Q: A lysine stands out on one helix of the target, ringed by side chains of the starting nanobody. The target is a RelE/ParE family toxin from a type II toxin-antitoxin system in Bacteroidota, possibly just one domain of it.

Target sequence: MPVNVIYNKKFLKDLALLPSKQRIKVEKLVFQEIPAYEHLSEIKNLKKLQGYELYFRIRVGDYRIGLKIENQNLVFERILHRKDIYNLFP

Starting nanobody sequence: QVQLVESGGGLVQAGGSLRLSCTASGYTFRIIIMAWYRQAPGKERELVAAIMTYGFKLYADSVKGRFTISRDNTKNTVSLQMDSLKPEDTAVYYCNALARERDYGRVRDFWGQGTQVTVSS

Co-folded model of the target and the binder:
Amino acid sequence: MPVNVIYNKKFLKDLALLPSKQRIKVEKLVFQEIPAYEHLSEIKNLKKLQGYELYFRIRVGDYRIGLKIENQNLVFERILHRKDIYNLFP
Amino acid sequence: QVQLVESGGGLVQAGGSLRLSCTASGYTFRIIIMAWYRQAPGKERELVAAIMTYGFKLYADSVKGRFTISRDNTKNTVSLQMDSLKPEDTAVYYCNALARERDYGRVRDFWGQGTQVTVSS
Repeated sequence: MPVNVIYNKKFLKDLALLPSKQRIKVEKLVFQEIPAYEHLSEIKNLKKLQGYELYFRIRVGDYRIGLKIENQNLVFERILHRKDIYNLFP
Repeated sequence: QVQLVESGGGLVQAGGSLRLSCTASGYTFRIIIMAWYRQAPGKERELVAAIMTYGFKLYADSVKGRFTISRDNTKNTVSLQMDSLKPEDTAVYYCNALARERDYGRVRDFWGQGTQVTVSS
């Protein structure tokens, strides 16, 4: 697992916009579950973005969590609706 | 508008403790996330701790086990208890609120003025 898990400001803004049910799900995933994993393979629904080496997304219902994984940093960058993520992220 | 007022900063010796407080006032917004950021000279502002919807807490790795974020709903106050302070914790600490406008669903970002924390060796 990457040594550092980082949550940028835009990610926190996106999180605050989520409906409360989805916000709770995402909070548990990104603040509790993922930081406790030993390997990236434990992250369900993680996929690399086509055309990008360091950018990934995680599916949570209708939403997608955009992240960058580089060196030993896992950076949570965005949470967008599935219709928007491929146009707006990275 | 949400106004945020920090207090509790100061000078303390390494190994000591400080408690920062931030009180929110004058607002028509619902506060969703409260956080503490810090900025040392020549460095970017960084997240220190946040308290989420339903009370989930987040800490930067550099402060885990030493800092505790808490919220007092009766006083609209968020606090940061800082124990085992190190010279590396020297920075201006900023209170931050992400708050939603009631009728529009927009989230606005509000900042306090900052409070200086200086940890001497």

How do the two fit together?

A: Every structure and binding effect here is computed, and none is measured. Numbering is sequential along each chain, with no antibody scheme. The lysine is the target's Lys9, which forms hydrogen bonds with the binder's Tyr37 and Asn96, pairs with its Asp109 and rests against its Trp111. The binder's CDR3 loop also covers the target's Leu12, Lys13, Ala16 and Leu17, while CDR2 meets Tyr7, Ile24, Glu27 and Phe31. Each variant is compared with the reference, the best design so far, which begins as the starting sequence.

Q: What happens with Thr53 to His, in the binder's CDR2?

A: Computed binding goes down sharply. Thr53 only grazes the target's Arg23, and with histidine there the complex cannot be placed reliably. So light a contact explains little, though the ring may need more room than the compact threonine leaves. Thr53 stays.

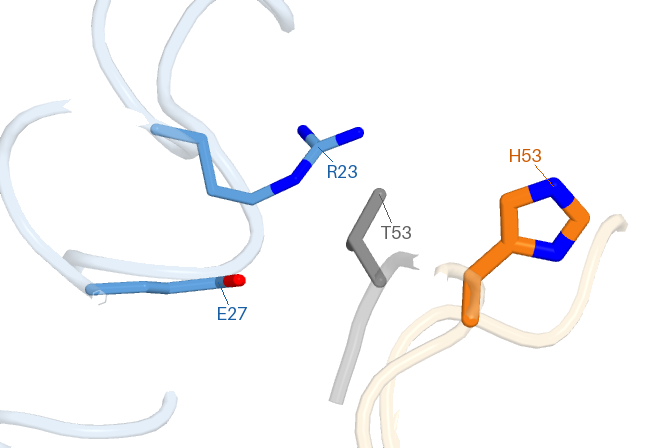
Thr53 to His, overlaid on the reference pose near Arg23 and Glu27, with the old side chain gray, the new one orange and target residues blue. Each close-up shows one of several predicted models, with close polar atoms joined by dashes; the discussion ignores those that don't recur across predictions.

Q: And Arg100 to Phe, in CDR3?

A: That is predicted to diminish binding. Arg100 donates hydrogen bonds to the backbone of the target's Ala16 and Leu17 and leans on Leu17, although it sits near the like charge of Arg23. The variant's position on the target is uncertain. Phenylalanine removes the repulsion, but its side chain cannot make those bonds, which probably matter more.

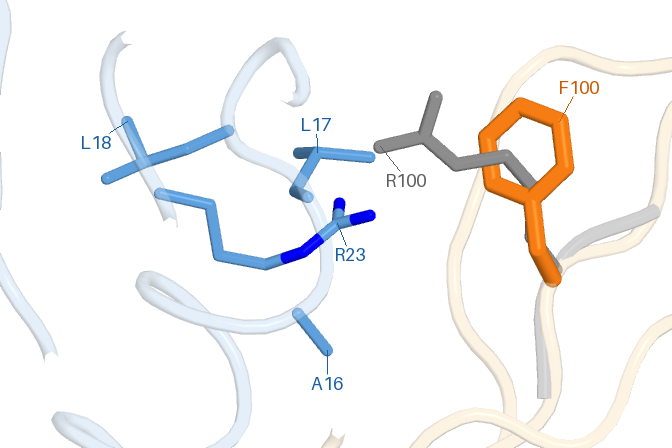
Arg100 to Phe, with the target's Ala16, Leu17, Leu18 and Arg23.

Q: How does Met52 to His fare in CDR2?

A: It is computed to be strongly unfavorable. Met52 lies against the target's Glu27 and Phe31, whereas the histidine variant has no dependable binding mode. A rigid, polar ring is plausibly a poor substitute for a flexible, greasy chain beside a phenylalanine.

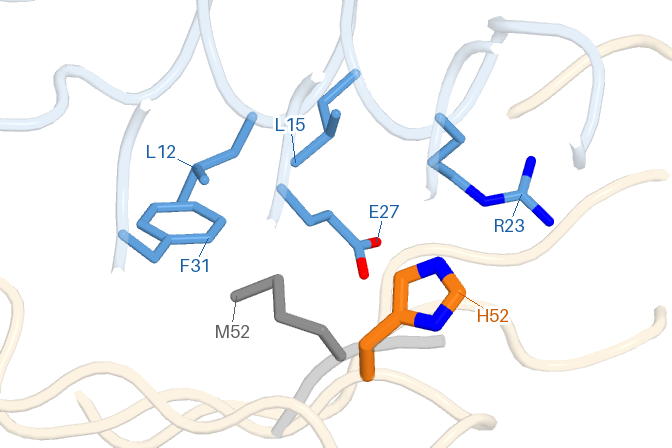
Met52 to His, overlaid on the reference pose among the target's Leu12, Leu15, Arg23, Glu27 and Phe31.

Q: What about Asn96 to Ala, at the base of CDR3?

A: The edit is predicted to be very harmful. The amide of Asn96 accepts a hydrogen bond from the target's Lys9, which a methyl group cannot do, and no clear arrangement emerges for the variant. A lysine held at an interface generally needs polar partners to replace the water it gives up.

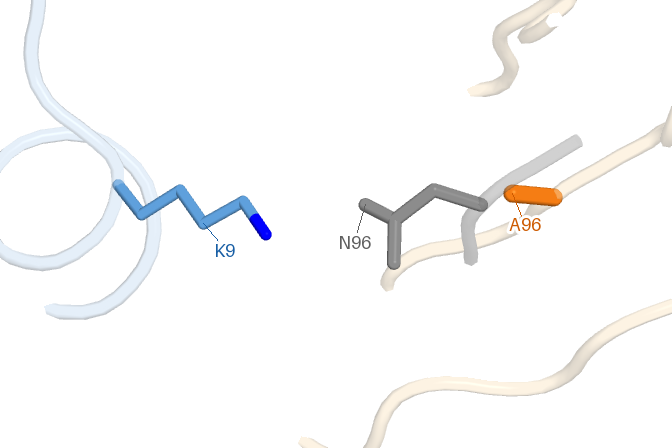
Asn96 to Ala, beside the target's Lys9.

Q: What does Arg30 to Glu do in CDR1?

A: Computed binding goes up, and this variant becomes the reference. Neither side chain holds a lasting contact with the target, and elsewhere the binder's Arg100 stops leaning on Leu17, so the contacts do not account for the gain. One possibility is that a more negative binder suits a site rich in lysine and arginine.

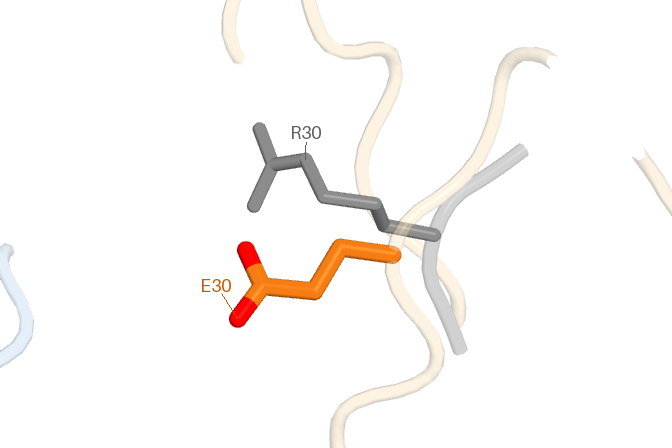
Arg30 to Glu, with no target residue close enough to be drawn.

Q: With Glu30 in place, what comes of Val107 to Met in CDR3?

A: It is predicted to diminish binding greatly. Val107 nestles against the target's Ala16 and Leu17, and the methionine variant finds no convincing placement. Both residues are hydrophobic, so the trouble is more likely the extra length or the loss of valine's branched shape.

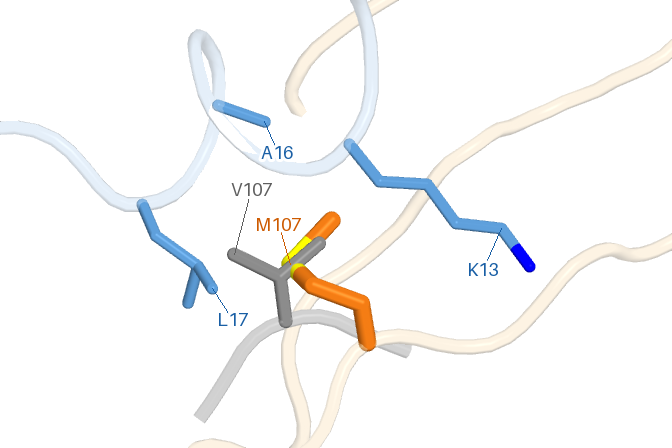
Val107 to Met, near the target's Lys13, Ala16 and Leu17.

Q: And Glu101 to Ser, in the same loop?

A: This is predicted to be harmless, with binding about unchanged. Neither glutamate nor serine engages the target consistently. The edit removes a negative charge without evident cost, so any benefit of charge would seem to depend on position. The reference keeps Glu101.

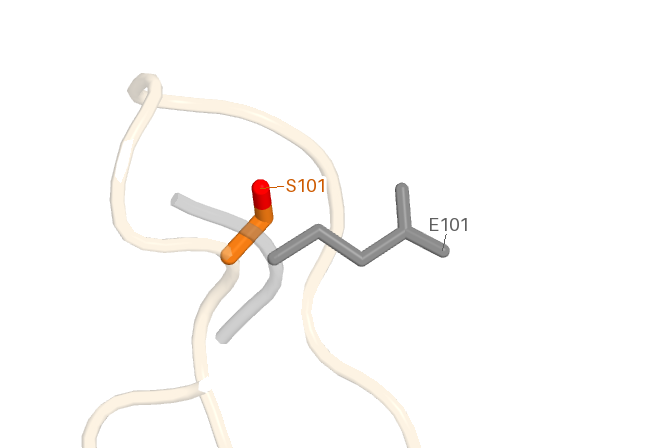
Glu101 to Ser, with no target residue within drawing range.

Q: What is the effect of Ile32 to Leu, in CDR1?

A: It is computed to be unfavorable. Ile32 touches both Ala16 and Arg23 of the target, while leucine keeps only Ala16. The binder's Met52 picks up a contact with Leu12, but that does not make up the difference. The two isomers are the same size, which suggests that the position of the branch matters for reaching Arg23.

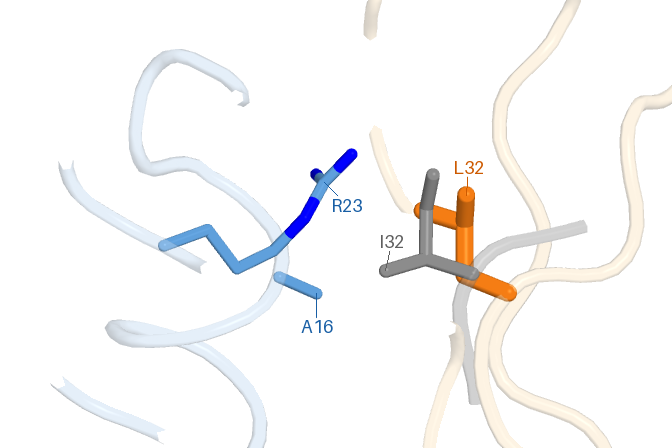
Ile32 to Leu, with the target's Ala16 and Arg23.

Q: How does Met52 to Phe compare?

A: Computed binding goes down. Phenylalanine retains methionine's contacts with the target's Glu27 and Phe31 and also reaches Leu12 and Leu15. Touching more of the target is therefore no guarantee of a better design. The stiff ring may fit awkwardly where methionine can bend, although the contacts alone do not show this.

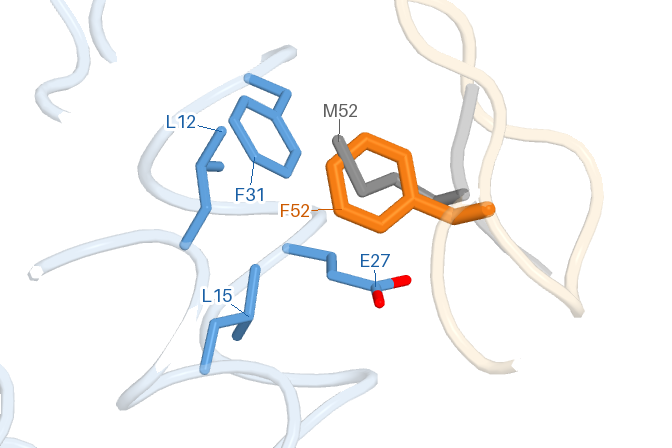
Met52 to Phe, among the target's Leu12, Leu15, Glu27 and Phe31.

Q: What follows from Ile33 to Val, in CDR1?

A: The edit is predicted to be harmful. Ile33 reaches the target's Leu12, but valine, one carbon shorter, loses steady touch with the target. A salt bridge appears between the binder's Glu30 and the target's Arg23 without rescuing the variant. That extra carbon probably completes a hydrophobic contact worth keeping.

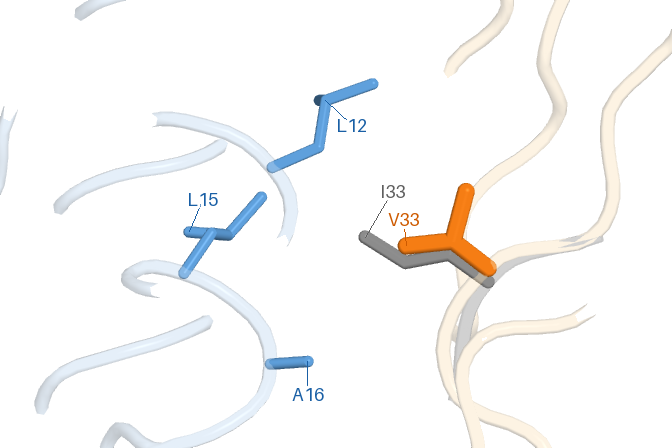
Ile33 to Val, near the target's Leu12, Leu15 and Ala16.

Q: What about Val107 to Tyr?

A: Computed binding goes down steeply. Valine's close fit against the target's Ala16 and Leu17 gives way to a complex with no well-defined geometry. As with methionine, the likely difficulty is a larger side chain where the binder lies close to the helix.

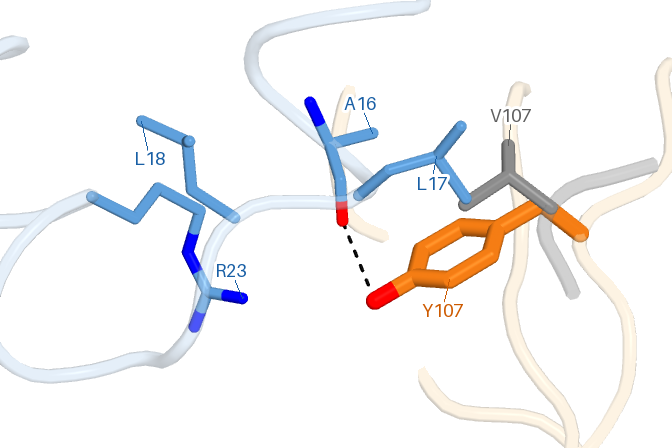
Val107 to Tyr, with the target's Ala16, Leu17, Leu18 and Arg23.

Q: And Met52 to Tyr?

A: That is computed to be highly unfavorable. In place of methionine's contacts with the target's Glu27 and Phe31, there is no trustworthy docking to inspect. Histidine, phenylalanine and tyrosine all fall short here, the polar rings by more. The pattern suggests a spot that prefers a pliable, nonpolar side chain.

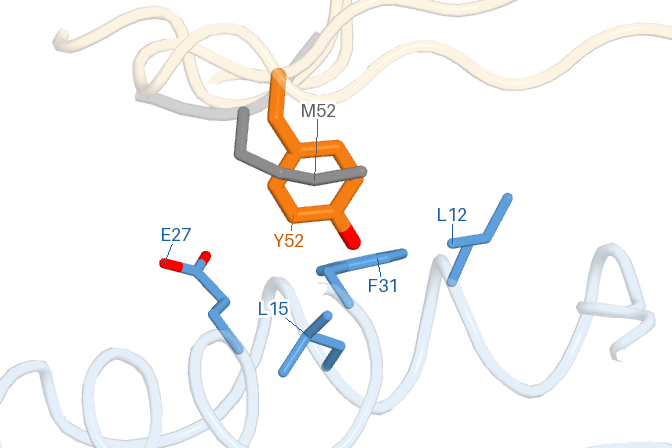
Met52 to Tyr, amid the target's Leu12, Leu15, Glu27 and Phe31.

Q: How does Leu98 to Gln do in CDR3?

A: It is predicted to diminish binding by a wide margin. Leu98 sits against the target's Leu12 and Lys13, while the glutamine variant has no settled position. Leucine suits both another leucine and the hydrocarbon stem of a lysine. A polar amide would presumably be hard to bury there.

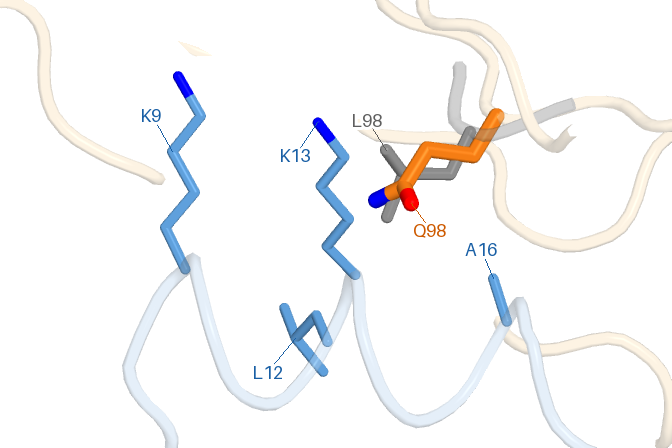
Leu98 to Gln, with the target's Lys9, Leu12, Lys13 and Ala16.

Q: What happens with Val107 to Trp?

A: The edit is predicted to be severely harmful. Where valine rests on the target's Ala16 and Leu17, tryptophan leaves the whole arrangement in doubt. Methionine, tyrosine and tryptophan differ in chemistry but are all bigger than valine, so limited space is the simplest reading.

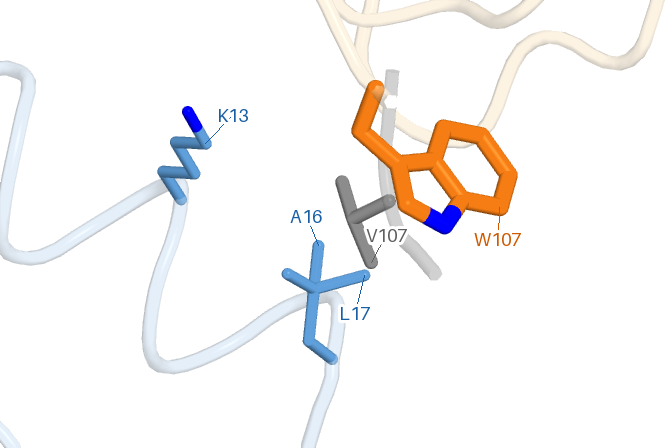
Val107 to Trp, beside the target's Lys13, Ala16 and Leu17.

Q: What does Tyr54 to Ser do in CDR2?

A: It is predicted to boost binding, and the reference now carries Ser54 along with Glu30. Tyrosine lies against the target's Ile24; serine gives up that contact and forms a hydrogen bond to Glu27. A short hydroxyl is a natural partner for a carboxylate, and that bond, perhaps with the loss of bulk, appears to outweigh the ring's packing.

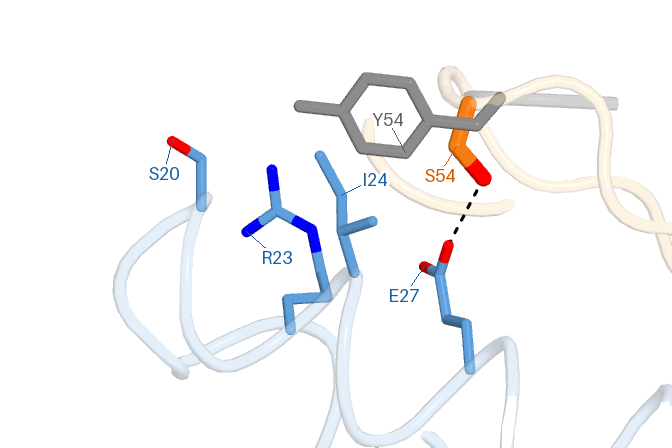
Tyr54 to Ser, with the target's Ser20, Arg23, Ile24 and Glu27.

Q: And Leu58 to Ile, also in CDR2?

A: This is computed to be favorable, so Ile58 joins the reference. Both side chains rest against the target's Tyr7 and Phe31, leaving the gain unexplained by any new partner. Isoleucine may sit more snugly on those aromatic rings, or its branch near the backbone may steady the binder's strand.

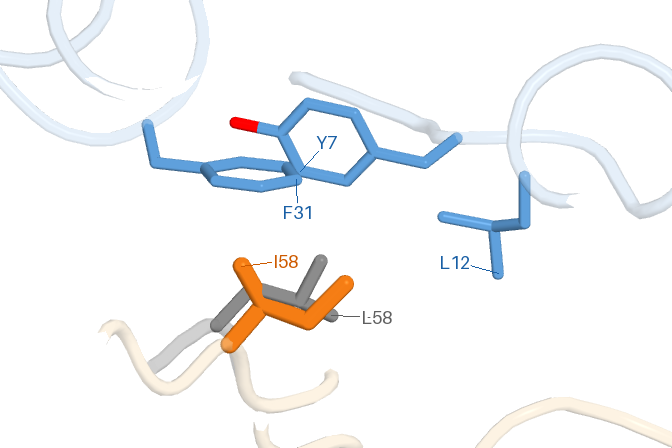
Leu58 to Ile, next to the target's Tyr7, Leu12 and Phe31.

Q: Which design comes out best overall?

A: The one combining Arg30 to Glu, Tyr54 to Ser and Leu58 to Ile. Its predicted binding is far better than that of the start, although confidence in its modelled interface is only moderate.

Final nanobody sequence: QVQLVESGGGLVQAGGSLRLSCTASGYTFEIIIMAWYRQAPGKERELVAAIMTSGFKIYADSVKGRFTISRDNTKNTVSLQMDSLKPEDTAVYYCNALARERDYGRVRDFWGQGTQVTVSS

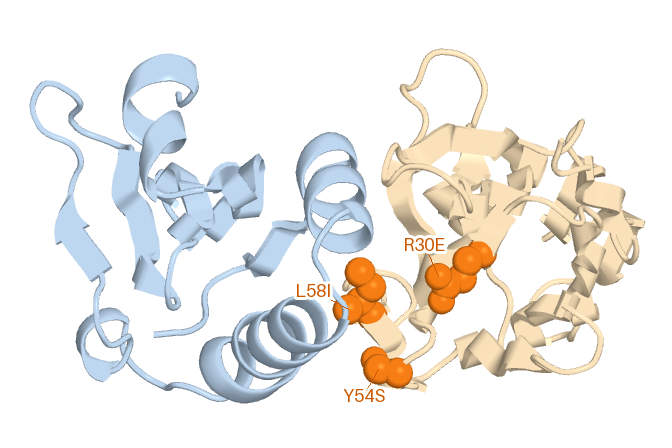
The whole final complex, with the target pale blue, the binder pale orange and the side chains that differ from the start as orange spheres.

Q: So what does this target want from a binder?

A: The predictions favor polar partners at particular spots. The binder's Asn96 and Asp109 hold the target's Lys9, Ser54 bonds to Glu27, and Arg100 bonds to the target backbone, at Leu17 and Leu18 in the final design. Glutamate is preferred over arginine at binder position 30, despite making no steady contact.

Between these, they favor hydrophobic side chains of closely matched shape: the binder's Ile32 on the target's Ala16 and Arg23, Ile33 and Leu98 on Leu12, a small Val107 on Ala16 and Leu17, a flexible Met52 on Glu27 and Phe31, and Ile58 on Tyr7 and Phe31. The binder's Phe56 also covers Glu27, Lys28, Phe31 and Gln32, though no variant tests it.

In the binder, the predictions argue against rings at position 52, histidine at 53, bulk at 107, a polar residue at 98, reshaping or shortening the isoleucines at 32 and 33, and removing the hydrogen-bonding groups at 96 and 100.